# Reading a binder interface on a GntR-family regulator

## The two chains and the site

The target is a GntR-family transcriptional regulator from Zooshikella, or one domain of it. The binder is a 63-residue miniprotein: two helices followed by a loop-like tail.

Target sequence: MHDNNKQTAAARIFSELQQAILDGQLLPGSKINEAELATRHGCSRGPLREALQRLEGLRLIQREAHVGARVISLSDQQLTELYQVREVLEGLACRLAATLMTKQAKDELKTLLDTHRRYLEEDGQQKYYPQAGDLDFHYLLIRSSQNALLLSQLGDELYPLLQLYRRQFRDSGYQQPELAYKEHLHIAEAIMEGDGELAEMLMRKHIARARKRLKYILTT

Starting binder sequence: MSEEEAVAAFRKLEKESSEAGRRVEETGDEKDKKELKRLIRKARKFYRKYLAPFNLDHFYFFW

Here is the predicted structure of the unmutated complex.
């Protein structure tokens, strides 16, 4: 009970803080006030510091000597670079998934695409918004690559950063869900046909187009 | 404005931006780029005034 309670407390605080960062309750670049957070999350400084260290390891918090800790804030250039790396690594994931995706994952992929299609067809009244749907599509393909390094690099390290910044720009209103669906469908078709080279190329183009759209959001 | 009304209005702004974005990809014209940027600014003002107070995390799409 005692040691497990400490680990459970730090894990709870880590999850709560990560969610607060991703939800925008802790804004990019904002200072971390440990006393305030300890009170808000009902914890002592020990578990809190452990949670903050884990978040720093994921690069969601940046610590500077004599200044303290802040929620990470990436420049426009750093976001561009992130998308360039994403393009190559997710392209490789799709190439591998074309050979290695399981039957169950293929069924899951079809369900994700159907969910996106239904969103496009249900005007104006839909409470459900596929806020994770685009990332769920990409994450499924990365898991289906059967490459543990790709999963850790993209899923554990890169995607929390992507979620942070994509949430920051959710107020822009600029999305192309019909185009995204078509691009996802073409990638999935290439994977289902076992065409790894085509799947890789289509994913790289998809991410390059997303990077171009991000540029309008960043410069407006 | 109710939450449902604000969401519906914002979705309409998203649709307008999507259409403007397609025109930019088709034409590359500076007039189309200016219109897209105008719509992005319009959507940001609307979001910050009417949607931000609701804190609707499960409601917004990220790409």
């Amino acid at each position: 009970m005692h040691d497990n309670n400490k680990q459970t407390a730090a894990a709870r605080i880590f999850s709560e803080l990560q969610q607060a960062i991703l939800d925008g309750q802790l804004l990019p670049g904002s200072k971390i006030n440990e006393a305030e957070l300890a009170t808000r999350h009902g914890c002592s400084r020990g578990p809190l510091r452990e949670a903050l260290q884990r978040l720093e390891g994921l690069r969601l918090i940046q610590r500077e000597a004599h200044v303290g800790a802040r929620v990470i804030s990436l420049s426009d250039q750093q976001l561009t670079e992130l998308y360039q790396v994403r393009e190559v690594l997710e392209g490789l994931a799709c190439r591998l998934a074309a050979t290695l995706m399981t039957k169950q994952a293929k069924d899951e992929l079809k369900t994700l695409l159907d969910t996106h299609r239904r969103y496009l067809e249900e005007d104006g009244q839909q409470k459900y918004y596929p806020q994770a749907g685009d990332l769920d599509f990409h994450y499924l393909l990365i898991r289906s690559s059967q490459n543990a390094l790709l999963l850790s690099q993209l899923g554990d390290e890169l995607y929390p950063l992507l979620q942070l910044y994509r949430r920051q720009f959710r107020d822009s209103g600029y999305q192309q869900p019909e185009l995204a669906y078509k691009e996802h469908l073409h990638i999935a078709e290439a994977i289902m046909e076992g065409d790894g080279e085509l799947a890789e190329m289509l994913m790289r183009k998809h991410i390059a187009r997303a990077r171009k759209r991000l540029k309008y959001i960043l410069t407006t | 404005m109710s939450e449902e009304e604000a969401v519906a209005a914002f979705r309409k702004l998203e649709k307008e931006s999507s259409e403007a974005g397609r025109r930019v990809e088709e034409t590359g014209d500076e007039k189309d780029k200016k219109e897209l940027k105008r719509l992005i600014r319009k959507a940001r003002k609307f979001y910050r005034k009417y949607l931000a107070p609701f804190n609707l995390d499960h409601f917004y799409f990220f790409w």

Structures and binding verdicts alike come from computer prediction; nobody has measured them.

The target's site combines helical surfaces, around R166–D171 and H206–I217, with loops near Y128–G133 and G173–Q176. It offers positive charge (R166, R167, R170, R213), negative charge (D134, D171) and aromatic or greasy surface (F169, Y174, Y216, I217). Each step below starts from the best design so far, called the reference.

## Helix 1 and its partners

Does substituting F to L at position 10 and R to E at position 11, both on helix 1, make the binder–target association less stable?

Yes, it is predicted to become much less stable, so the reference stays. There, the binder's F10 packs against the target's G173, while R11 lies on Y119 and its side chain hydrogen-bonds to the backbone of Q126. With L10 and E11, the model finds no placement it trusts, so there are no new contacts to read. Reversing the charge at 11 may cost that hydrogen bond, but the two substitutions cannot be separated.

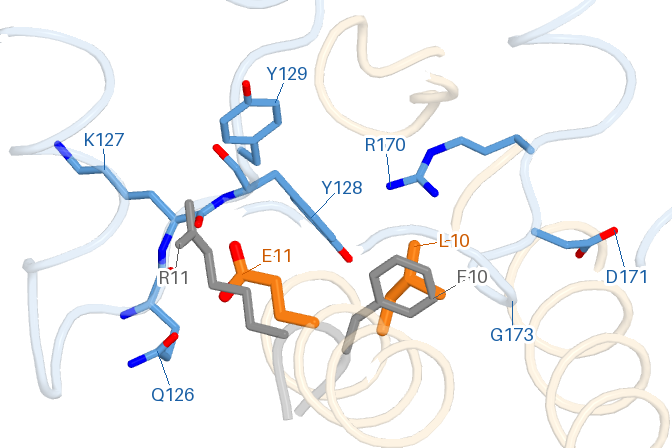
R11E and F10L near target residues Q126, Y128, D171 and G173, with the old side chains gray, the new ones orange and the target's residues blue. The close-ups each come from a single predicted structure, whose polar contacts are dashed; the text follows the consensus of the predictions, so the two can differ.

Would R to H at position 22 and E to M at position 25, further along helix 1, tighten or loosen the grip on the target?

Loosen it, by a wide predicted margin; the reference is unchanged. R22 forms a salt bridge with the target's E178, and E25 only grazes Q176, L179 and R213. Once H22 and M25 are in place, the complex has no reliable modelled arrangement. Methionine removes a negative charge near the target's positive R213, which may be part of the cost, though the pair hides each one's share.

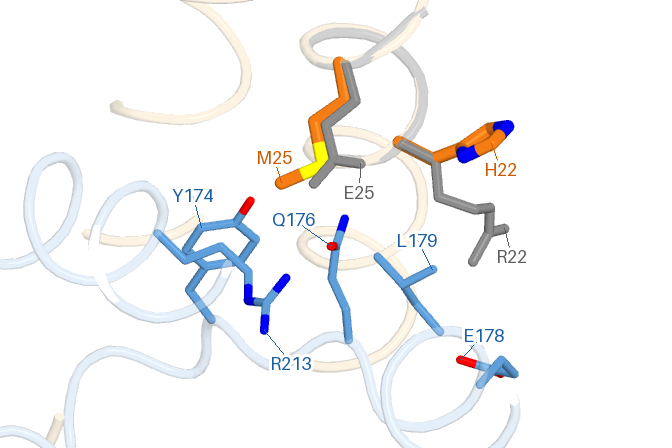
R22H and E25M, laid onto the earlier design's pose, near target residues Q176, E178, L179 and R213.

Would the binder bind better or worse after R to K at position 11 on helix 1 and R to M at position 44 on helix 2?

Much worse, according to the prediction, and the reference stands. R44 is a busy residue: it packs on and forms a salt bridge with the target's D171, and its side chain hydrogen-bonds to the backbone of I217 and T220. R11 has the contacts described earlier. With K11 and M44 the predicted complex cannot be placed with confidence. Methionine has no charge to offer D171, so it is the likelier culprit, but this step does not prove it.

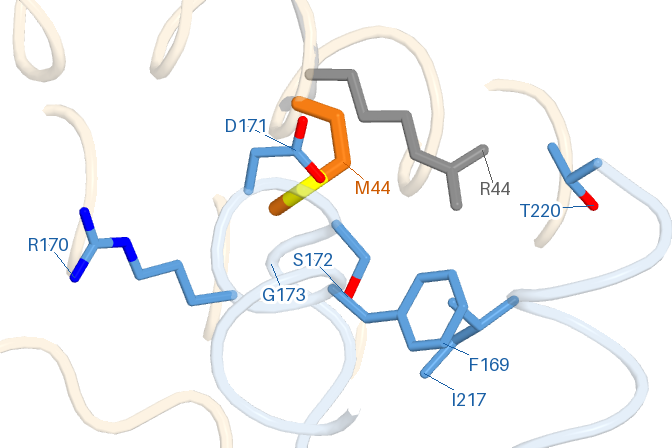
R44M, laid onto the earlier design's pose, near target residues D171, S172, I217 and T220.

## The tail and its neighbors

Does combining E to R at position 4, R to K at position 48 and F to L at position 61 make the association less stable?

No, stability is predicted to be about the same, and the reference is kept. On helix 1, E4 barely meets the target's Q125, whereas R4 packs on G124. On helix 2, R48 has a salt bridge with D171 that K48 does not hold. In the tail, F61 packs on Y129 and Q131, while L61 moves to R166. Elsewhere the binder's E25 gains a salt bridge with R209, and S17 gains a hydrogen bond to the backbone of G173. Such gains may offset the lost salt bridge.

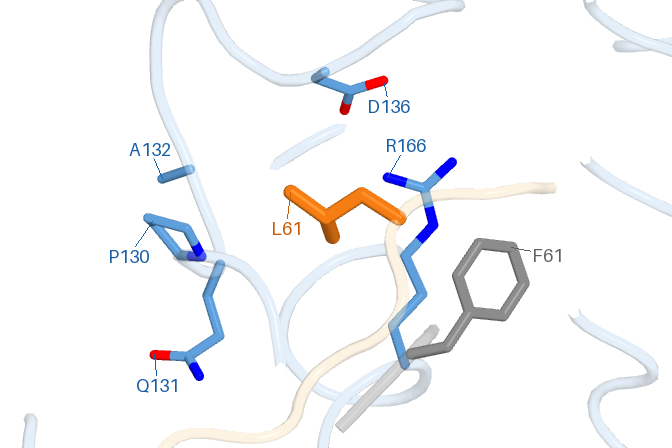
F61L, with the old binder laid onto the new pose, near target residues P130, Q131, A132 and R166.

Would R to Y at position 22 on helix 1, with W to G at position 63, the last residue of the tail, tighten or loosen the grip?

Tighten it, plainly, by the model's reckoning; this design becomes the reference. R22 gives up its salt bridge with E178, and Y22 packs on Q176 and L179 instead. W63 packs on Q175, A210 and R213 and bonds through its backbone to R166; G63 keeps only a backbone hydrogen bond, now to R86. Nearby, E25 gains a salt bridge with R209, and F62 a backbone hydrogen bond to R213. Losing a bulky side chain may let the tail's end settle differently, but credit belongs to the pair.

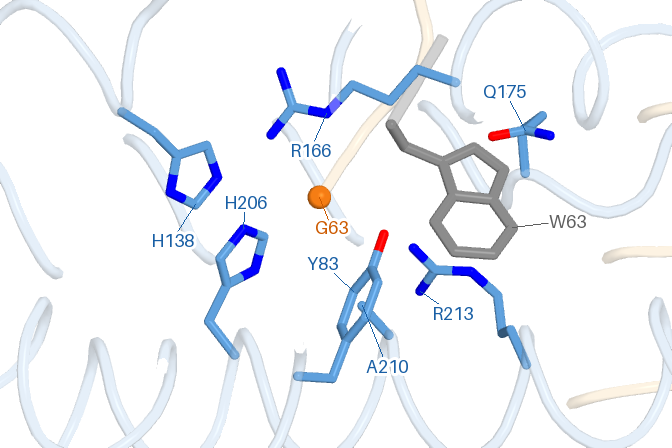
W63G near target residues Y83, R166, Q175, A210 and R213.

Would the binder bind better or worse after F to Y at position 10, R to A at position 44 and Y to H at position 47?

Worse, and by a large predicted margin, so the reference holds. F10 packs on the target's D171 and G173. R44 keeps its salt bridge with D171 and its side-chain hydrogen bonds to the backbone of I217 and T220. Y47, also on helix 2, packs on R170 and D171 and hydrogen-bonds to R170. The triple variant yields no dependable pose. Alanine is too short and uncharged to replace R44, a probable contributor among three.

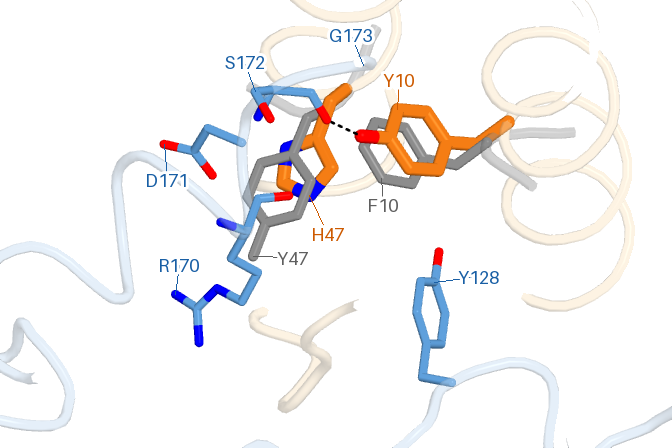
F10Y and Y47H near target residues Y128, R170, D171 and G173.

Does S to G at position 18 on helix 1, with F to E at position 59 and F to H at position 61 in the tail, make the association less stable?

No, it is predicted to become more stable, and this design is the new reference. S18 bonds to Q176 through both backbone and side chain; G18 keeps the backbone bond. F59 packs on Y128, while E59 forms salt bridges with R166 and R167 and packs on Q131. F61 packs on R166 and Q175; H61 packs on Y129 and bonds to Q175 through its backbone. A negative side chain suits this arginine-rich patch, a reasonable explanation for some of the gain, though three substitutions share it.

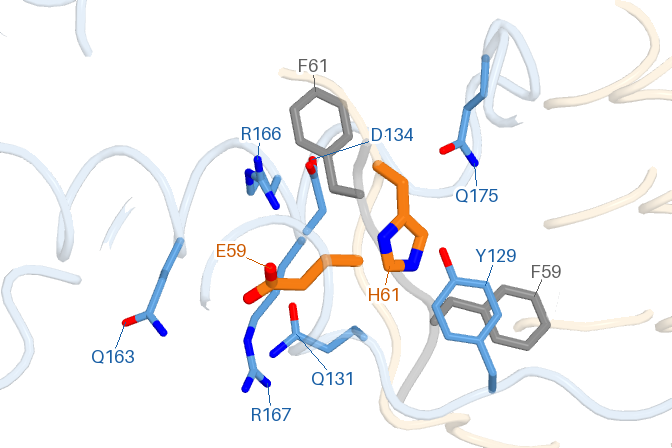
F59E and F61H, with the old binder laid onto the new pose, near target residues Q131, R166, R167 and Q175.

## Across both helices

Would V to E at position 7 and L to A at position 13 on helix 1, with L to M at position 36 on helix 2, tighten or loosen the grip?

Loosen it, heavily, if the prediction holds; the reference remains. V7 packs on the target's Q126 and Y128, but E7 only skims Q126. L13 brushes G173, and A13 has no lasting contact. M36 preserves L36's packing on Y174 and Y216. Meanwhile K33, K37 and I40 on helix 2 all lose their packing on Y216. That wider loss may explain the drop, but the contacts do not say which substitution brings it about.

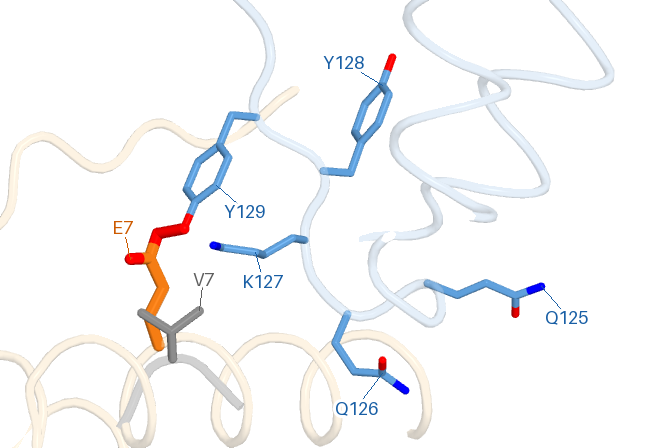
V7E near target residues Q125, Q126, Y128 and Y129.

Would the binder bind better or worse after G to A at position 18, R to M at position 48 and N to D at position 55?

Worse, with a large predicted drop, and the reference stays put. A18 keeps G18's backbone hydrogen bond to Q176 and adds packing there. M48 loses R48's salt bridge with D171, and D55, in the loop after helix 2, loses N55's light touch on R170. Nearby, L56 drops its backbone bond to R170, and D57 its salt bridge with R167. Losing the R48 bridge is unlikely to be the whole story, since K48 lost it earlier without a predicted penalty; the loosened loop may matter too.

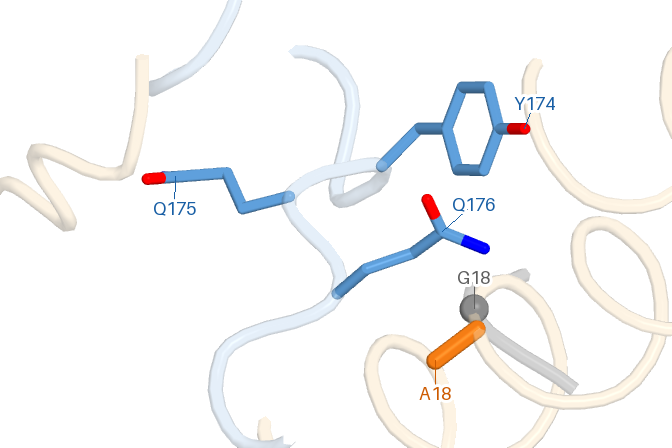
G18A near target residues Y174, Q175 and Q176.

Does K to Y at position 37 and R to K at position 44 on helix 2, with H to I at position 58 in the tail, make the association less stable?

Yes, the model expects a less stable association, and the reference is retained. Y37 still packs on Y216 and T220 and gains a hydrogen bond to T219. K44 keeps side-chain bonds to the backbone of I217 and T220 but loses the salt bridge, packing and backbone bond with D171. I58 keeps H58's packing on Y128, not that on R170. Lysine matches arginine's charge but not its full set of contacts here, a plausible part of the loss.

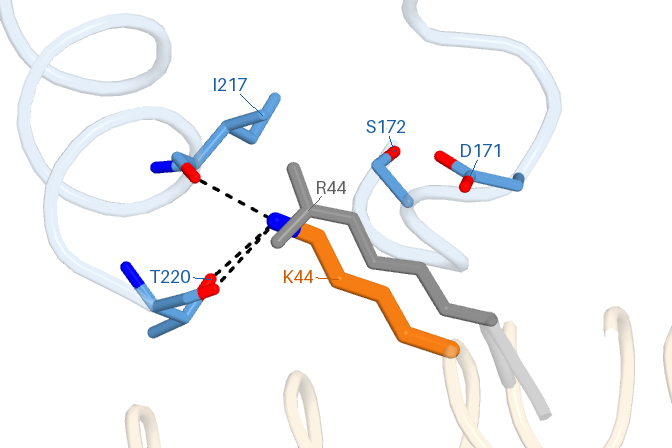
R44K near target residues D171, S172, I217 and T220.

## The end of the tail and the G173 corner

Would Y to F at position 60 and F to L at position 62, both in the tail, tighten or loosen the grip?

Tighten it, plainly, as predicted; the reference now carries both. Y60 packs on F169, R170, Y174, Q175 and I217, and its side chain hydrogen-bonds to the backbone of Y174. F60 gives up that bond but keeps those packing partners. F62 packs on Y83 and R166; L62 packs on Y83, F169, A210, R213 and I217 and adds a backbone bond to Y83. Leucine's greasy side chain suits F169, A210 and I217, which probably helps, though the two changes arrive together.

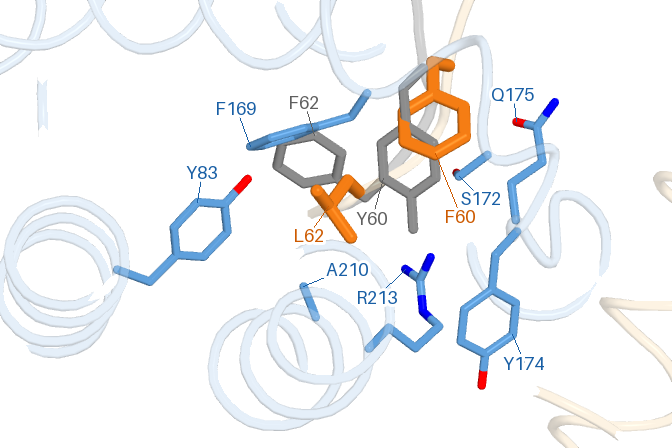
Y60F and F62L near target residues Y83, F169, Y174, A210 and R213.

Would the binder bind better or worse after F to Y at position 10, E to Q at position 14 and K to E at position 33?

Worse, apparently, in the model's view, so the reference persists. Y10 keeps F10's packing on G173 and adds a side-chain bond to its backbone. E14 packs on G173 and hydrogen-bonds to Q175, whereas Q14 merely grazes both. E33, on helix 2, keeps K33's packing on Y216 and adds a hydrogen bond. I40 loses its packing on S172 and Y216. The new bonds evidently do not compensate, but the contacts leave the main cause open.

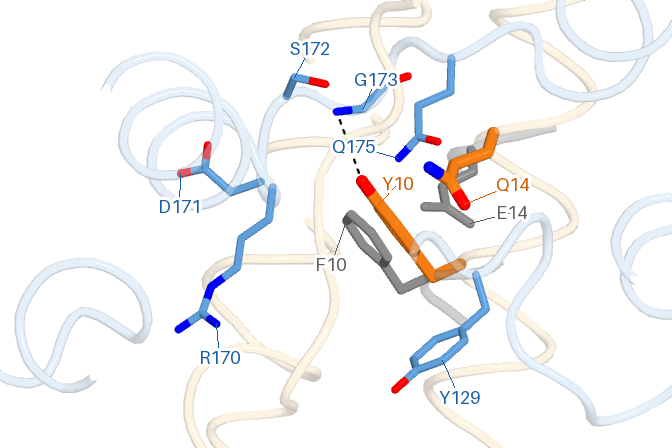
F10Y and E14Q near target residues D171, S172, G173 and Q175.

Does S to T at position 17 on helix 1, with Y to F at position 47 on helix 2, make the association less stable?

No, stability is predicted to be about the same; the reference does not change. T17 keeps S17's packing on Y174 and adds G173. F47 packs on R170 and D171 just as Y47 does. The likely reading is that position 47 relies on its aromatic ring more than on the hydroxyl.

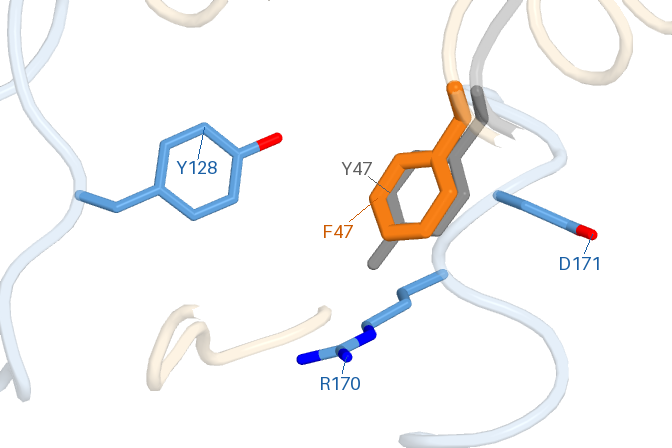
Y47F near target residues Y128, R170 and D171.

Would G to S at position 18 on helix 1 and H to T at position 61 in the tail tighten or loosen the grip?

Loosen it, the prediction says, leaving the reference in place. S18 keeps the backbone bond to Q176 and adds one from its side chain. H61 bonds through its backbone to Q175 and R213 and packs on Q175 and P177; T61 has none of these and packs on Q131 and D134. E14 also loses its bond to Q175. The smaller threonine may not hold the tail in place as histidine does, though G18S shares the blame.

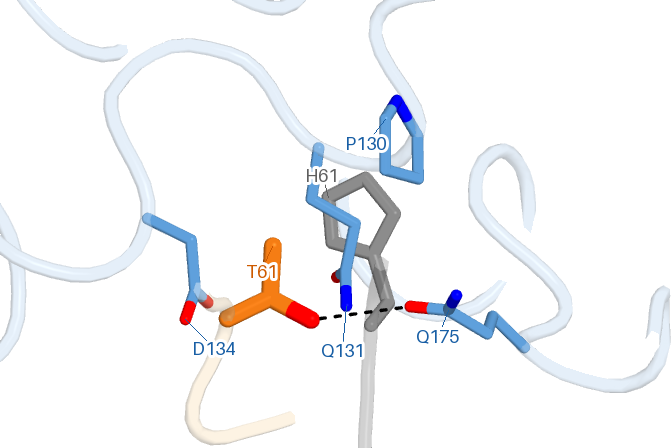
H61T, with the old binder laid onto the new pose, near target residues P130, Q131, D134 and Q175.

## The loop and the D171 contact

Would the binder bind better or worse after L to I at position 56 and E to L at position 59?

Worse, on the model's evidence, and the reference survives. I56 keeps L56's backbone hydrogen bond to R170. E59 packs on Q131, and its side chain bonds to the backbone of D134; L59 has only a backbone bond to Q175. Leucine's side chain cannot hydrogen-bond, which probably accounts for some of the loss, although L56I is not cleared.

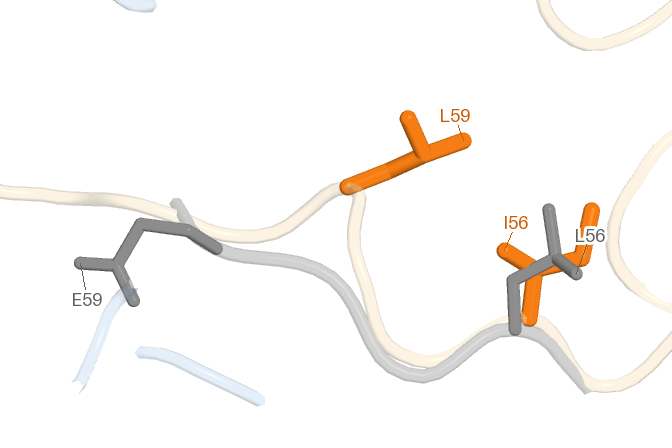
E59L and L56I, with the old binder laid onto the new pose and no target residue close enough to be drawn.

Does S to T at position 17, R to K at position 44 and Y to F at position 47 make the association less stable?

Yes, it is predicted to be less stable, and the reference is untouched. T17 and F47 pack as they did when tried as a pair, with little predicted effect. The added change is K44, which keeps its contacts with S172, I217 and T220 but loses the salt bridge, packing and backbone bond with D171. This comparison isolates R44K as the source of the drop, and the missing salt bridge is a sensible reason.

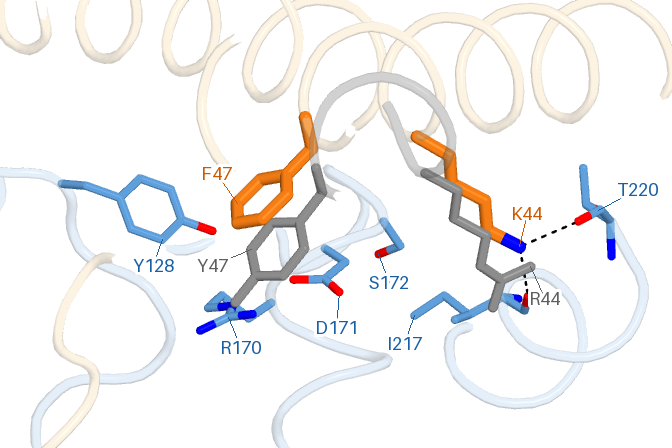
R44K and Y47F near target residues R170, D171, I217 and T220.

Would R to E at position 11 on helix 1 and R to P at position 44 on helix 2 tighten or loosen the grip?

Loosen it, severely, by prediction; the reference is not replaced. R11's side chain bonds to the backbone of Q125, and R44 has its usual cluster around D171, I217 and T220. With E11 and P44 the model cannot settle on a pose. Proline tends to disrupt a helix and carries no charge, so it is a strong suspect, with E11 a possible accomplice.

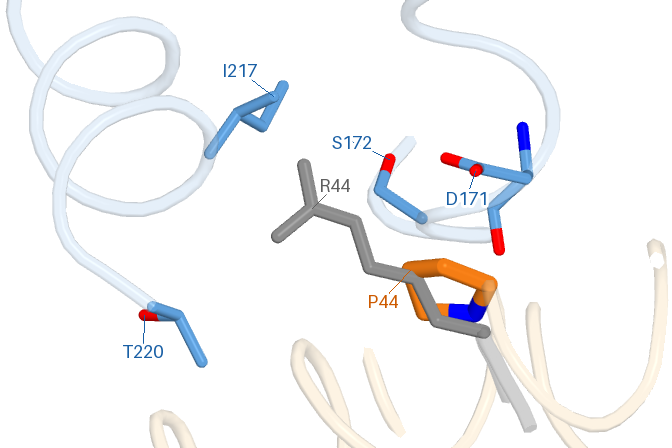
R44P, laid onto the earlier design's pose, near target residues D171, S172, I217 and T220.

The best design overall is therefore the reference set by Y60F and F62L, which also carries R22Y, W63G, S18G, F59E and F61H. It is predicted to bind far better than the starting design.

Final binder sequence: MSEEEAVAAFRKLEKESGEAGYRVEETGDEKDKKELKRLIRKARKFYRKYLAPFNLDHEFHLG

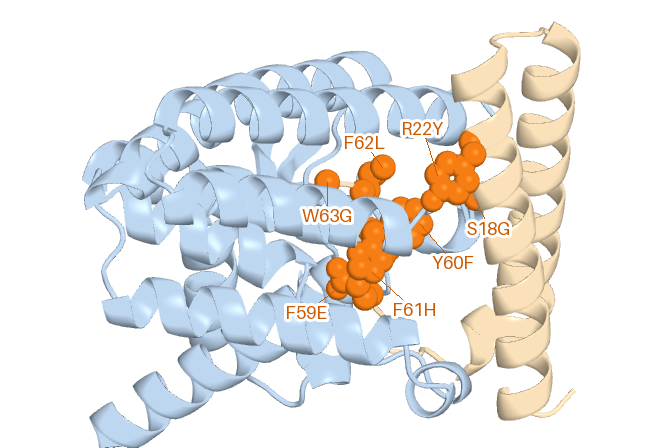
The whole final complex, with the target pale blue, the binder pale orange and the side chains that differ from the start shown as orange spheres.

## What this target wants from a binder

The predictions favor an arginine at position 44 above all. It meets D171 and the backbone of I217 and T220; lysine is a clear step down, and methionine, alanine and proline appear only in variants that fail badly. Position 47 wants an aromatic ring, with Y and F about equal. L36 and I40 supply greasy contact to Y174 and Y216.

On helix 1, the predictions favor keeping F10, R11 and E14, though their replacements were always tested in company. Y22 suits Q176 and L179, and glycine at 18 does well beside Q176, again with shared credit.

In the tail, the favored pattern is an acid at 59, F at 60, H at 61, L at 62 and G at 63. The acid can meet R166 and R167 or, as in the final model, Q131 and the backbone of D134. F60 and L62 cover the greasy surface around F169 and I217.

What to avoid is weakening the contact with D171 at position 44, or trading E59 for a greasy side chain. An extra hydrogen bond is no guarantee either: several variants gain one and are still predicted to bind worse.